# Substitutions in a minibinder against a YbaB/EbfC family protein

The target was a YbaB/EbfC DNA-binding family protein from Streptosporangium.

Target sequence: MGYPDEAALRRMEDGLGDIVGEGEAADGLVRAVTDAAGRLVKITFNPRVMRMDSQALAEETGAAVRRAQEDGQRRTHELVGGALGRSAPEHLPDHTEFWNGLREMREAFDRSMTDREAEVARRLRDLD

Starting binder sequence: SNYTIVVDLRDDKGWVRIVLPADLEPQEIPLPSGEKIRVYKDDDGNSVIDGPPLDPGVIVEFEEN

In silico complex, binder last:
């Protein structure tokens, strides 16, 4: 298993754009949806939440969001494992470390392409 | 009686406060980024906050009317 190439990175980035995480709390009265990066996209409150005290509602809303993030992380790891074959590591990084690693990898690739473009431009200016 | 759910959300420009009264009407709430969050009641009567992805930083408060 070698380094991911540009096509593999682009496929992962495209697939990651489609991933959402879903989570529930308070017996389904609070539902949350996140994107693959764990950012909150949607919260739904059933009218019966008005019967809860405010601290319980706050705690259950946080739980729904965390569960949505965990679901999205699981789906993201399945996508990455599928794209890279069966070489998933024995210990998967946590959600934040995983996303930071993918961001750094993409940024390093973009810098390499920019450096190559700048080098080509310099060589062209030196011709004739 | 009625009460209001207040959700404080965070983006990279600051905090935004979303207010969900019991008689919520559909509306769009501008974010500091210039994007908009939609709030509305769905077909089942649930109160929904639906918008662009925001960083986790949810603070939910209950206010009595």
């Amino acid at each position: 298993m070698g380094y991911p190439d540009e096509a593999a990175l682009r496929r992962m980035e495209d697939g990651l754009g489609d991933i959402v995480g879903e989570g529930e709390a308070a017996d389904g009265l609070v539902r949350a949806v996140t994107d693959a990066a764990g950012r909150l996209v949607k919260i739904t409150f059933n009218p019966r939440v008005m019967r809860m005290d405010s601290q319980a509602l706050a705690e259950e809303t946080g739980a729904a969001v965390r569960r949505a993030q965990e679901d999205g992380q699981r789906r993201t790891h399945e996508l990455v494992g599928g794209a890279l074959g069966r070489s998933a590591p024995e210990h998967l990084p946590d959600h934040t470390e995983f996303w930071n690693g993918l961001r750094e990898m993409r940024e390093a690739f973009d810098r390499s392409m920019t450096d190559r473009e700048a080098e080509v431009a310099r060589r062209l200016r030196d011709l004739d | 009686s009625n009460y209001t759910i207040v959700v404080d959300l965070r983006d990279d420009k600051g905090w935004v406060r979303i207010v969900l009264p019991a008689d919520l009407e559909p509306q769009e709430i501008p974010l500091p980024s210039g994007e908009k969050i939609r709030v509305y009641k769905d077909d089942d009567g649930n109160s929904v906050i639906d918008g662009p992805p925001l960083d986790p930083g949810v603070i939910v408060e209950f206010e009595e009317n």

Nothing was measured at the bench; all structures and effects on binding were computed.

Design 1. V48E/I49A was made in the starting binder, the first reference, where V48 lay against target K42 and I49 shared a backbone hydrogen bond with target I43. Predicted binding deteriorated. E48 formed a salt bridge with target K42 and touched target T44, while A49 kept the backbone bond. Alanine's small size and weak strand preference may have outweighed the new charge pair.

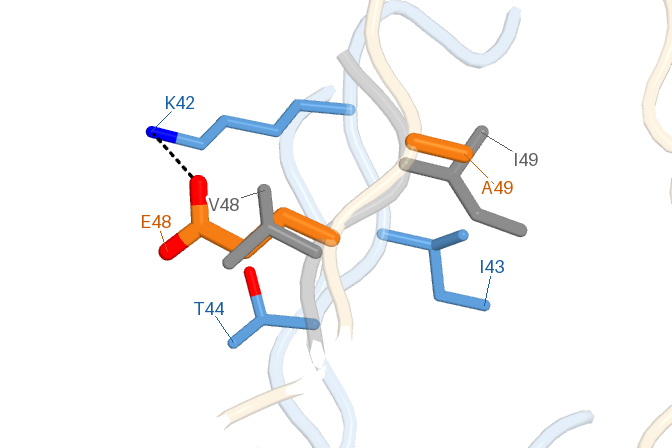
V48E/I49A beside target K42, I43 and T44, with old side chains gray, new ones orange and target residues blue. Throughout, dashed lines are the polar contacts of just the one model drawn; a bond that most other predictions lack is treated as absent in the text.

Design 2. S47Y/P53T replaced a serine paired through its backbone with target F45 and a proline resting on target D35, R39 and V41. Set against the reference, the variant was inferior in modelled binding. Y47 added packing against target F45; T53 hydrogen-bonded to target D35 and still met R39, but no longer V41. Losing proline's rigidity possibly cost more than these gains repaid.

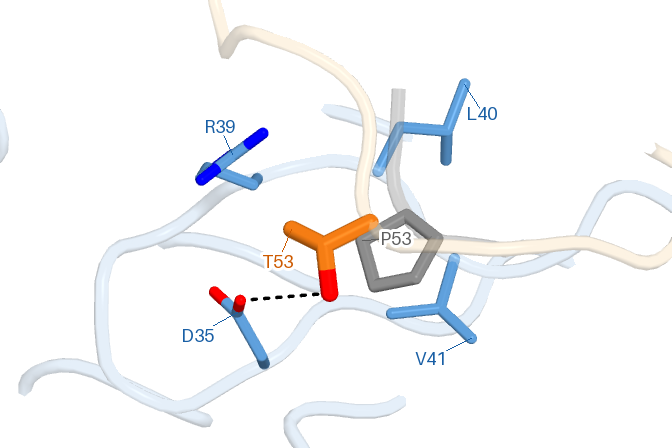
P53T with target D35, R39, L40 and V41.

Design 3. G45K/I49M altered a glycine that grazed target P47 and the isoleucine paired with target I43. Following these substitutions, computed binding was greatly reduced. The binder could not be placed reliably on the target, so no contacts were available to explain the loss.

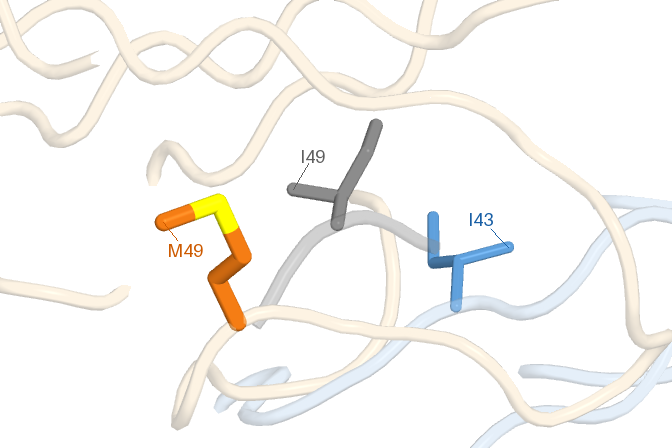
I49M overlaid on the earlier pose, beside target I43.

Design 4. A22I/L54H changed two loop residues: A22 had no lasting target contact, and L54 bonded to the backbone of target L40. The predicted verdict was an impaired binder. I22 reached target M50, and H54 kept the backbone bond while packing against target L40. The added contacts did not explain the decline, although polar histidine may have suited this nonpolar spot poorly.

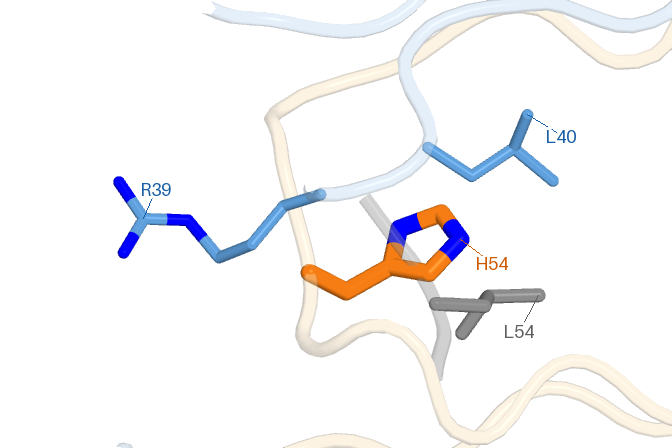
L54H with target R39 and L40.

Design 5. L20F/V58I enlarged L20, which lay against target F45, and V58, which brushed target L40, T61 and V65. The pair rendered the binder far less potent in predicted binding. F20 still met target F45, and I58 settled against target L40 and V65. Crowding of a closely fitted hydrophobic layer was a plausible cause.

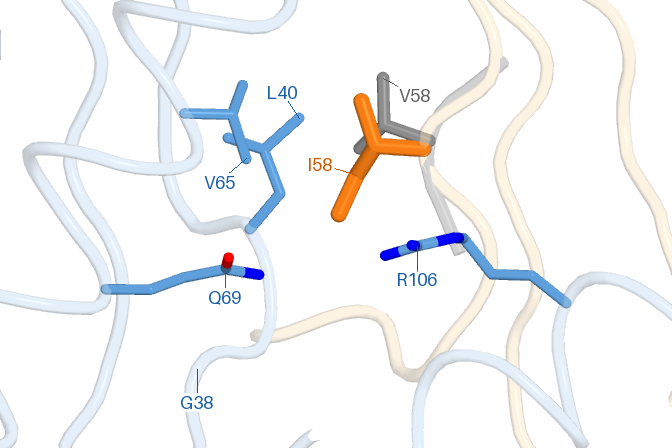
V58I near target L40, V65 and Q69, with the old binder overlaid on the new pose.

Design 6. L54E/D55E replaced the leucine bonded to target L40 and an aspartate salt-bridged to target R39. Computed binding strength seemed lower than for the reference. Both interactions disappeared, and E54 only skimmed target R39. Binder P53 also withdrew from target D35 and V41, and binder N46 lost its hydrogen bond to target N46. A charge at position 54 probably pulled the loop off the nonpolar surface.

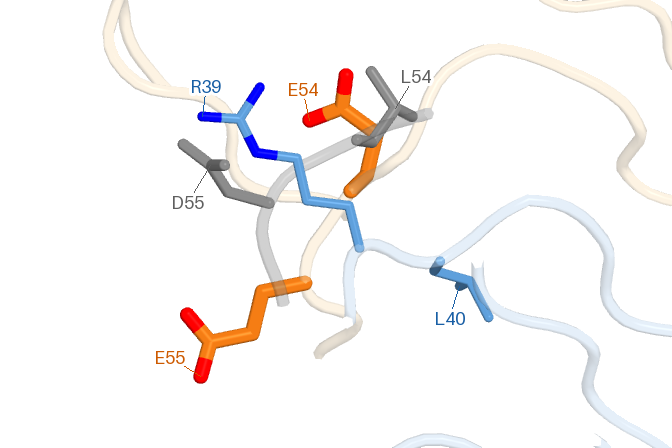
L54E/D55E with target R39 and L40.

Design 7. V7W/A22I enlarged V7, which touched target F45, and A22, which had no regular partner. Predicted binding deteriorated sharply, and no dependable bound arrangement emerged. Since I22 had been compatible with a defined complex in design 4, the bulky tryptophan was the likelier cause.

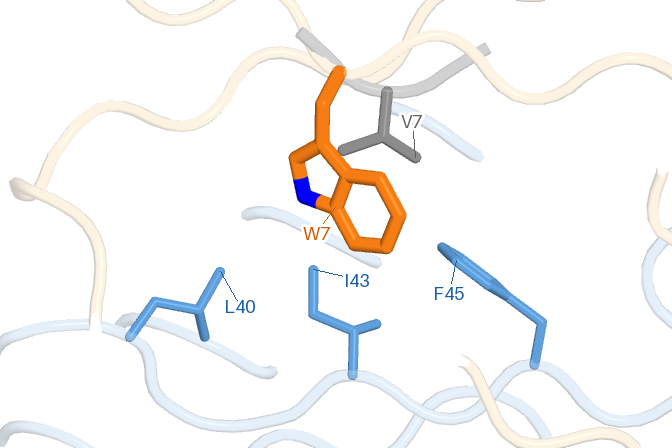
V7W overlaid on the earlier pose, with target L40, I43 and F45.

Design 8. S47Y/F62Y changed the serine paired with target F45 and a phenylalanine lying on target S54. Compared with the reference, the variant was superior in modelled binding and became the new reference. Y47 packed against target F45. Y62 hydrogen-bonded to the backbone of target V49 and M52 and nestled among M50, M52, D53, S54 and L57, while binder V58 gained contact with target I43. The added hydroxyl at 62 probably anchored the ring to exposed backbone groups, though neither tyrosine was tested alone.

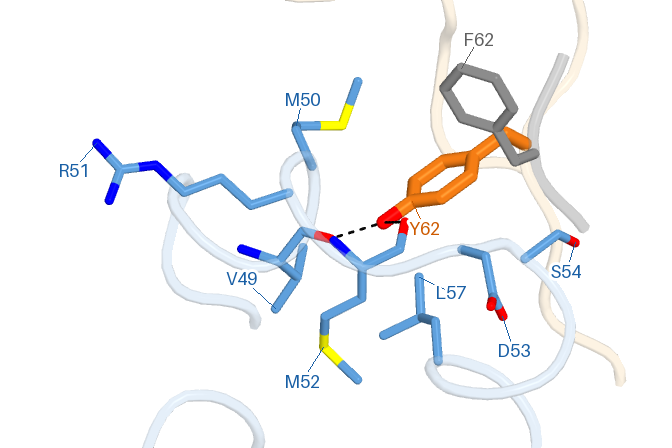
F62Y among target V49, M50, M52, S54 and L57, with the old binder overlaid on the new pose.

Design 9. I5E/Y62F replaced an isoleucine touching target F45 and M50 and the tyrosine bonded to target V49 and M52. After these substitutions, expected binding was much reduced. E5 kept the same neighbours, while F62 touched target F45, S54 and L57 without hydrogen bonds. Placing a carboxylate among hydrophobic groups and removing the hydroxyl anchor could both have contributed.

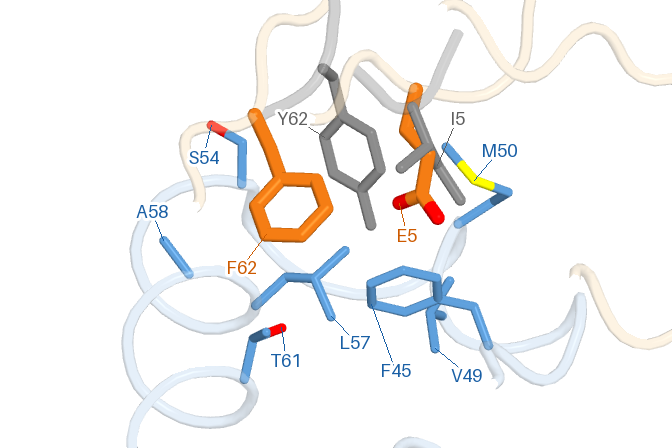
I5E/Y62F with target F45, V49, M50, S54 and L57.

Design 10. Y47L/E64Q exchanged the tyrosine lying on target F45 and a glutamate with no persistent contact. The computed verdict was an equivalent binder, and the reference stood. L47 retained only the backbone bond to target F45. Q64 gained a hydrogen bond to the backbone of target M50, while binder Y62 lost its bond to target V49. Gains and losses apparently cancelled.

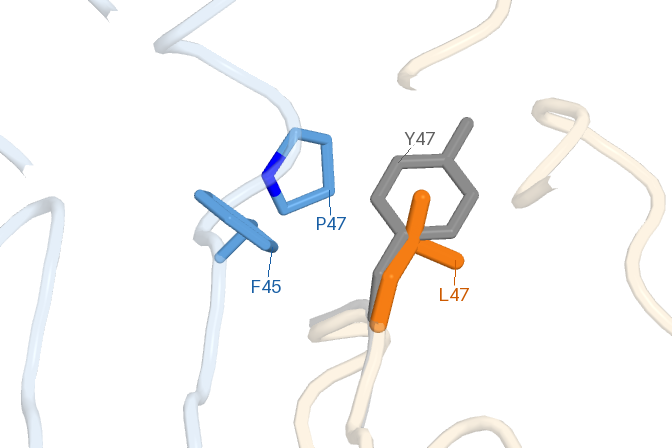
Y47L with target F45 and P47.

Design 11. K13D/D55P altered two loop residues, neither of which held a stable target contact in the reference. The substitutions rendered the binder more potent in predicted binding, and this design became the reference. Neither new residue engaged the target steadily, but binder L54 gained packing against target L40 and V41. Proline may have stiffened the loop and seated its neighbour, although an effect of K13D could not be excluded.

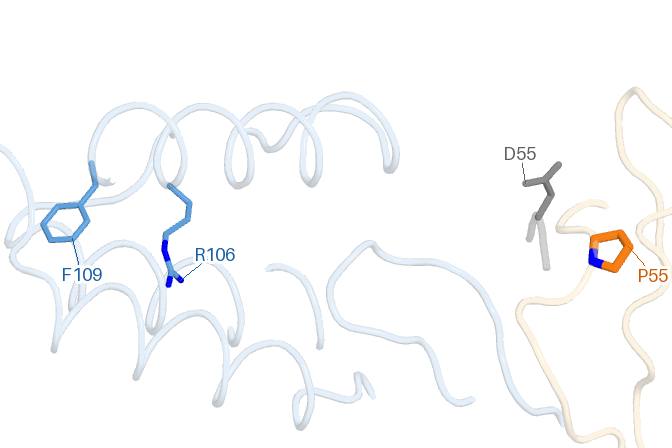
D55P with target R106 and F109.

Design 12. V7L/L20F enlarged two residues that both rested against target F45. Modelled binding strength appeared far below that of the reference. Both contacts persisted and others formed nearby, but binder N46 and Y62 lost hydrogen bonds to target N46 and V49, respectively, and binder L54 left target V41. Together with designs 5 and 7, this suggested little spare room at positions 7 and 20.

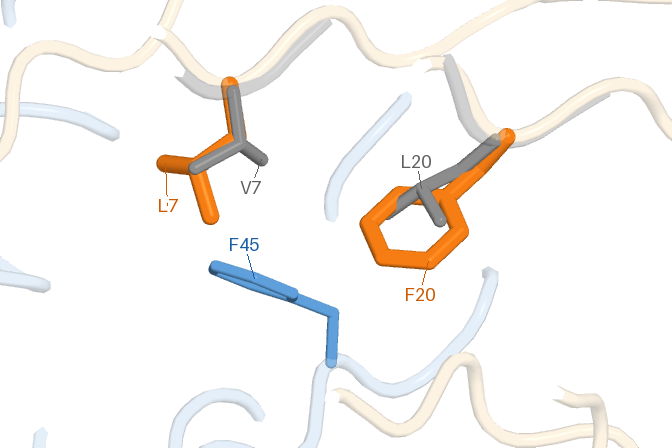
V7L/L20F beside target F45, with the old binder overlaid on the new pose.

Design 13. V60I/E61D changed a valine contacting target F45, L57 and T61 and a glutamate at the fringe of target S54. Predicted binding remained comparable, and neither substitution was kept. I60 traded target T61 for A58, binder V58 took up the T61 contact, and D61 stayed peripheral. This patch seemingly absorbed an extra carbon by redistributing its packing.

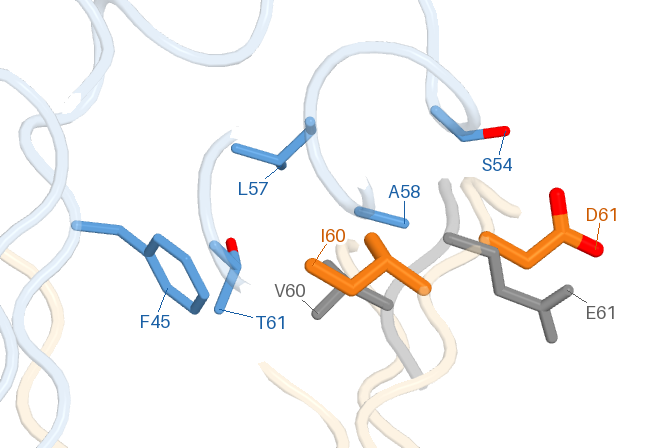
V60I/E61D with target F45, S54, L57, A58 and T61.

Design 14. D50F/L54D replaced an aspartate lying against target K42 and the leucine now seated on target L40, V41 and I43. Against the reference, computed binding was far inferior. No trustworthy placement was found. Aspartate at 54 would have brought charge into a hydrophobic patch, echoing design 6, and F50 may have sacrificed attraction to the target lysine.

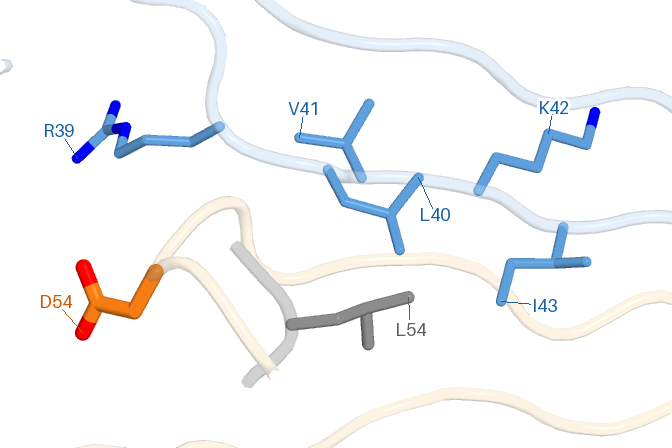
L54D overlaid on the earlier pose, with target R39 through I43.

Design 15. Y3L/I5M altered two neighbours of target M50, with Y3 touching it faintly and I5 more firmly. The prediction was an equivalent binder, so the reference was retained. L3 remained marginal, while M5 spread across target F45, V49 and M50. Losses elsewhere perhaps offset this gain, including the hydrogen bond from binder N46 and the contacts of binder V60 with target F45 and T61.

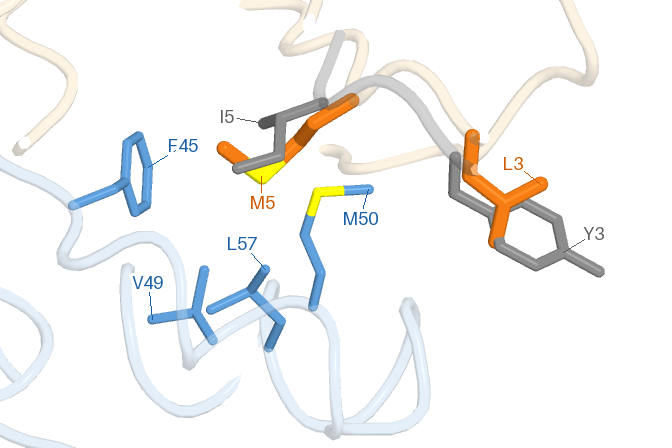
Y3L/I5M with target F45, V49, M50 and L57.

Design 16. G45F/I49W put aromatic residues in place of the glycine near target P47 and the isoleucine paired with target I43. They left the binder far less potent in modelled binding. As in design 3, no reliable complex emerged, suggesting that larger or longer side chains at one or both positions obstructed strand pairing.

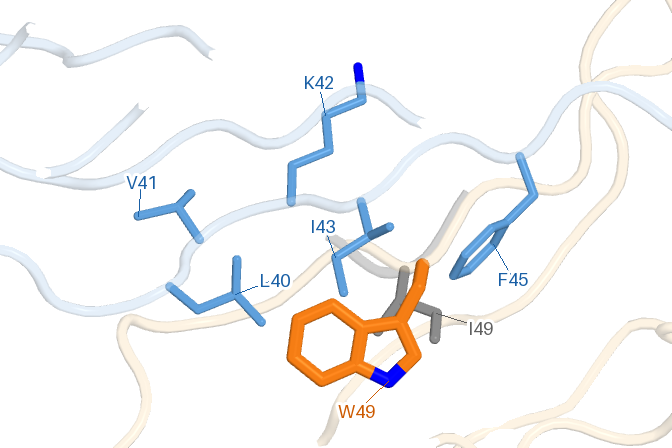
I49W with target L40, V41, K42, I43 and F45.

The best overall was design 11, which carried K13D/S47Y/D55P/F62Y. Its interface was confidently modelled, and its predicted binding was far better than that of the starting binder.

Final sequence: SNYTIVVDLRDDDGWVRIVLPADLEPQEIPLPSGEKIRVYKDDDGNYVIDGPPLPPGVIVEYEEN

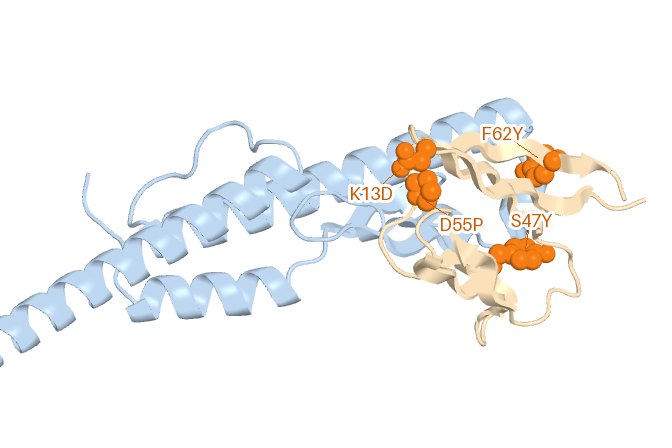
The final complex, with the target pale blue, the binder pale orange and side chains differing from the start as orange spheres.

The predictions favored a binder that paired edge to edge with the target's strand and adjoining loop, joining the backbones of binder 47, 49, 51 and 54 to target F45, I43, V41 and L40. Moderately sized hydrophobic side chains surrounded this seam: binder V7 and L20 on target F45, isoleucine or methionine at 5 on target M50, V58 on target I43, and valine or isoleucine at 60 on target L57. One end favored binder Y62, hydrogen-bonded to the target backbone; the other favored binder L54 between prolines. Position 47 accommodated tyrosine or leucine.

The predictions disfavored designs with extra bulk at binder 7 or 20, replacements of G45 and I49, an acid at 5, or polar residues at 54, although each lesson rested on paired substitutions. Preserving the backbone pairing and its close hydrophobic fit appeared to matter more than adding contacts.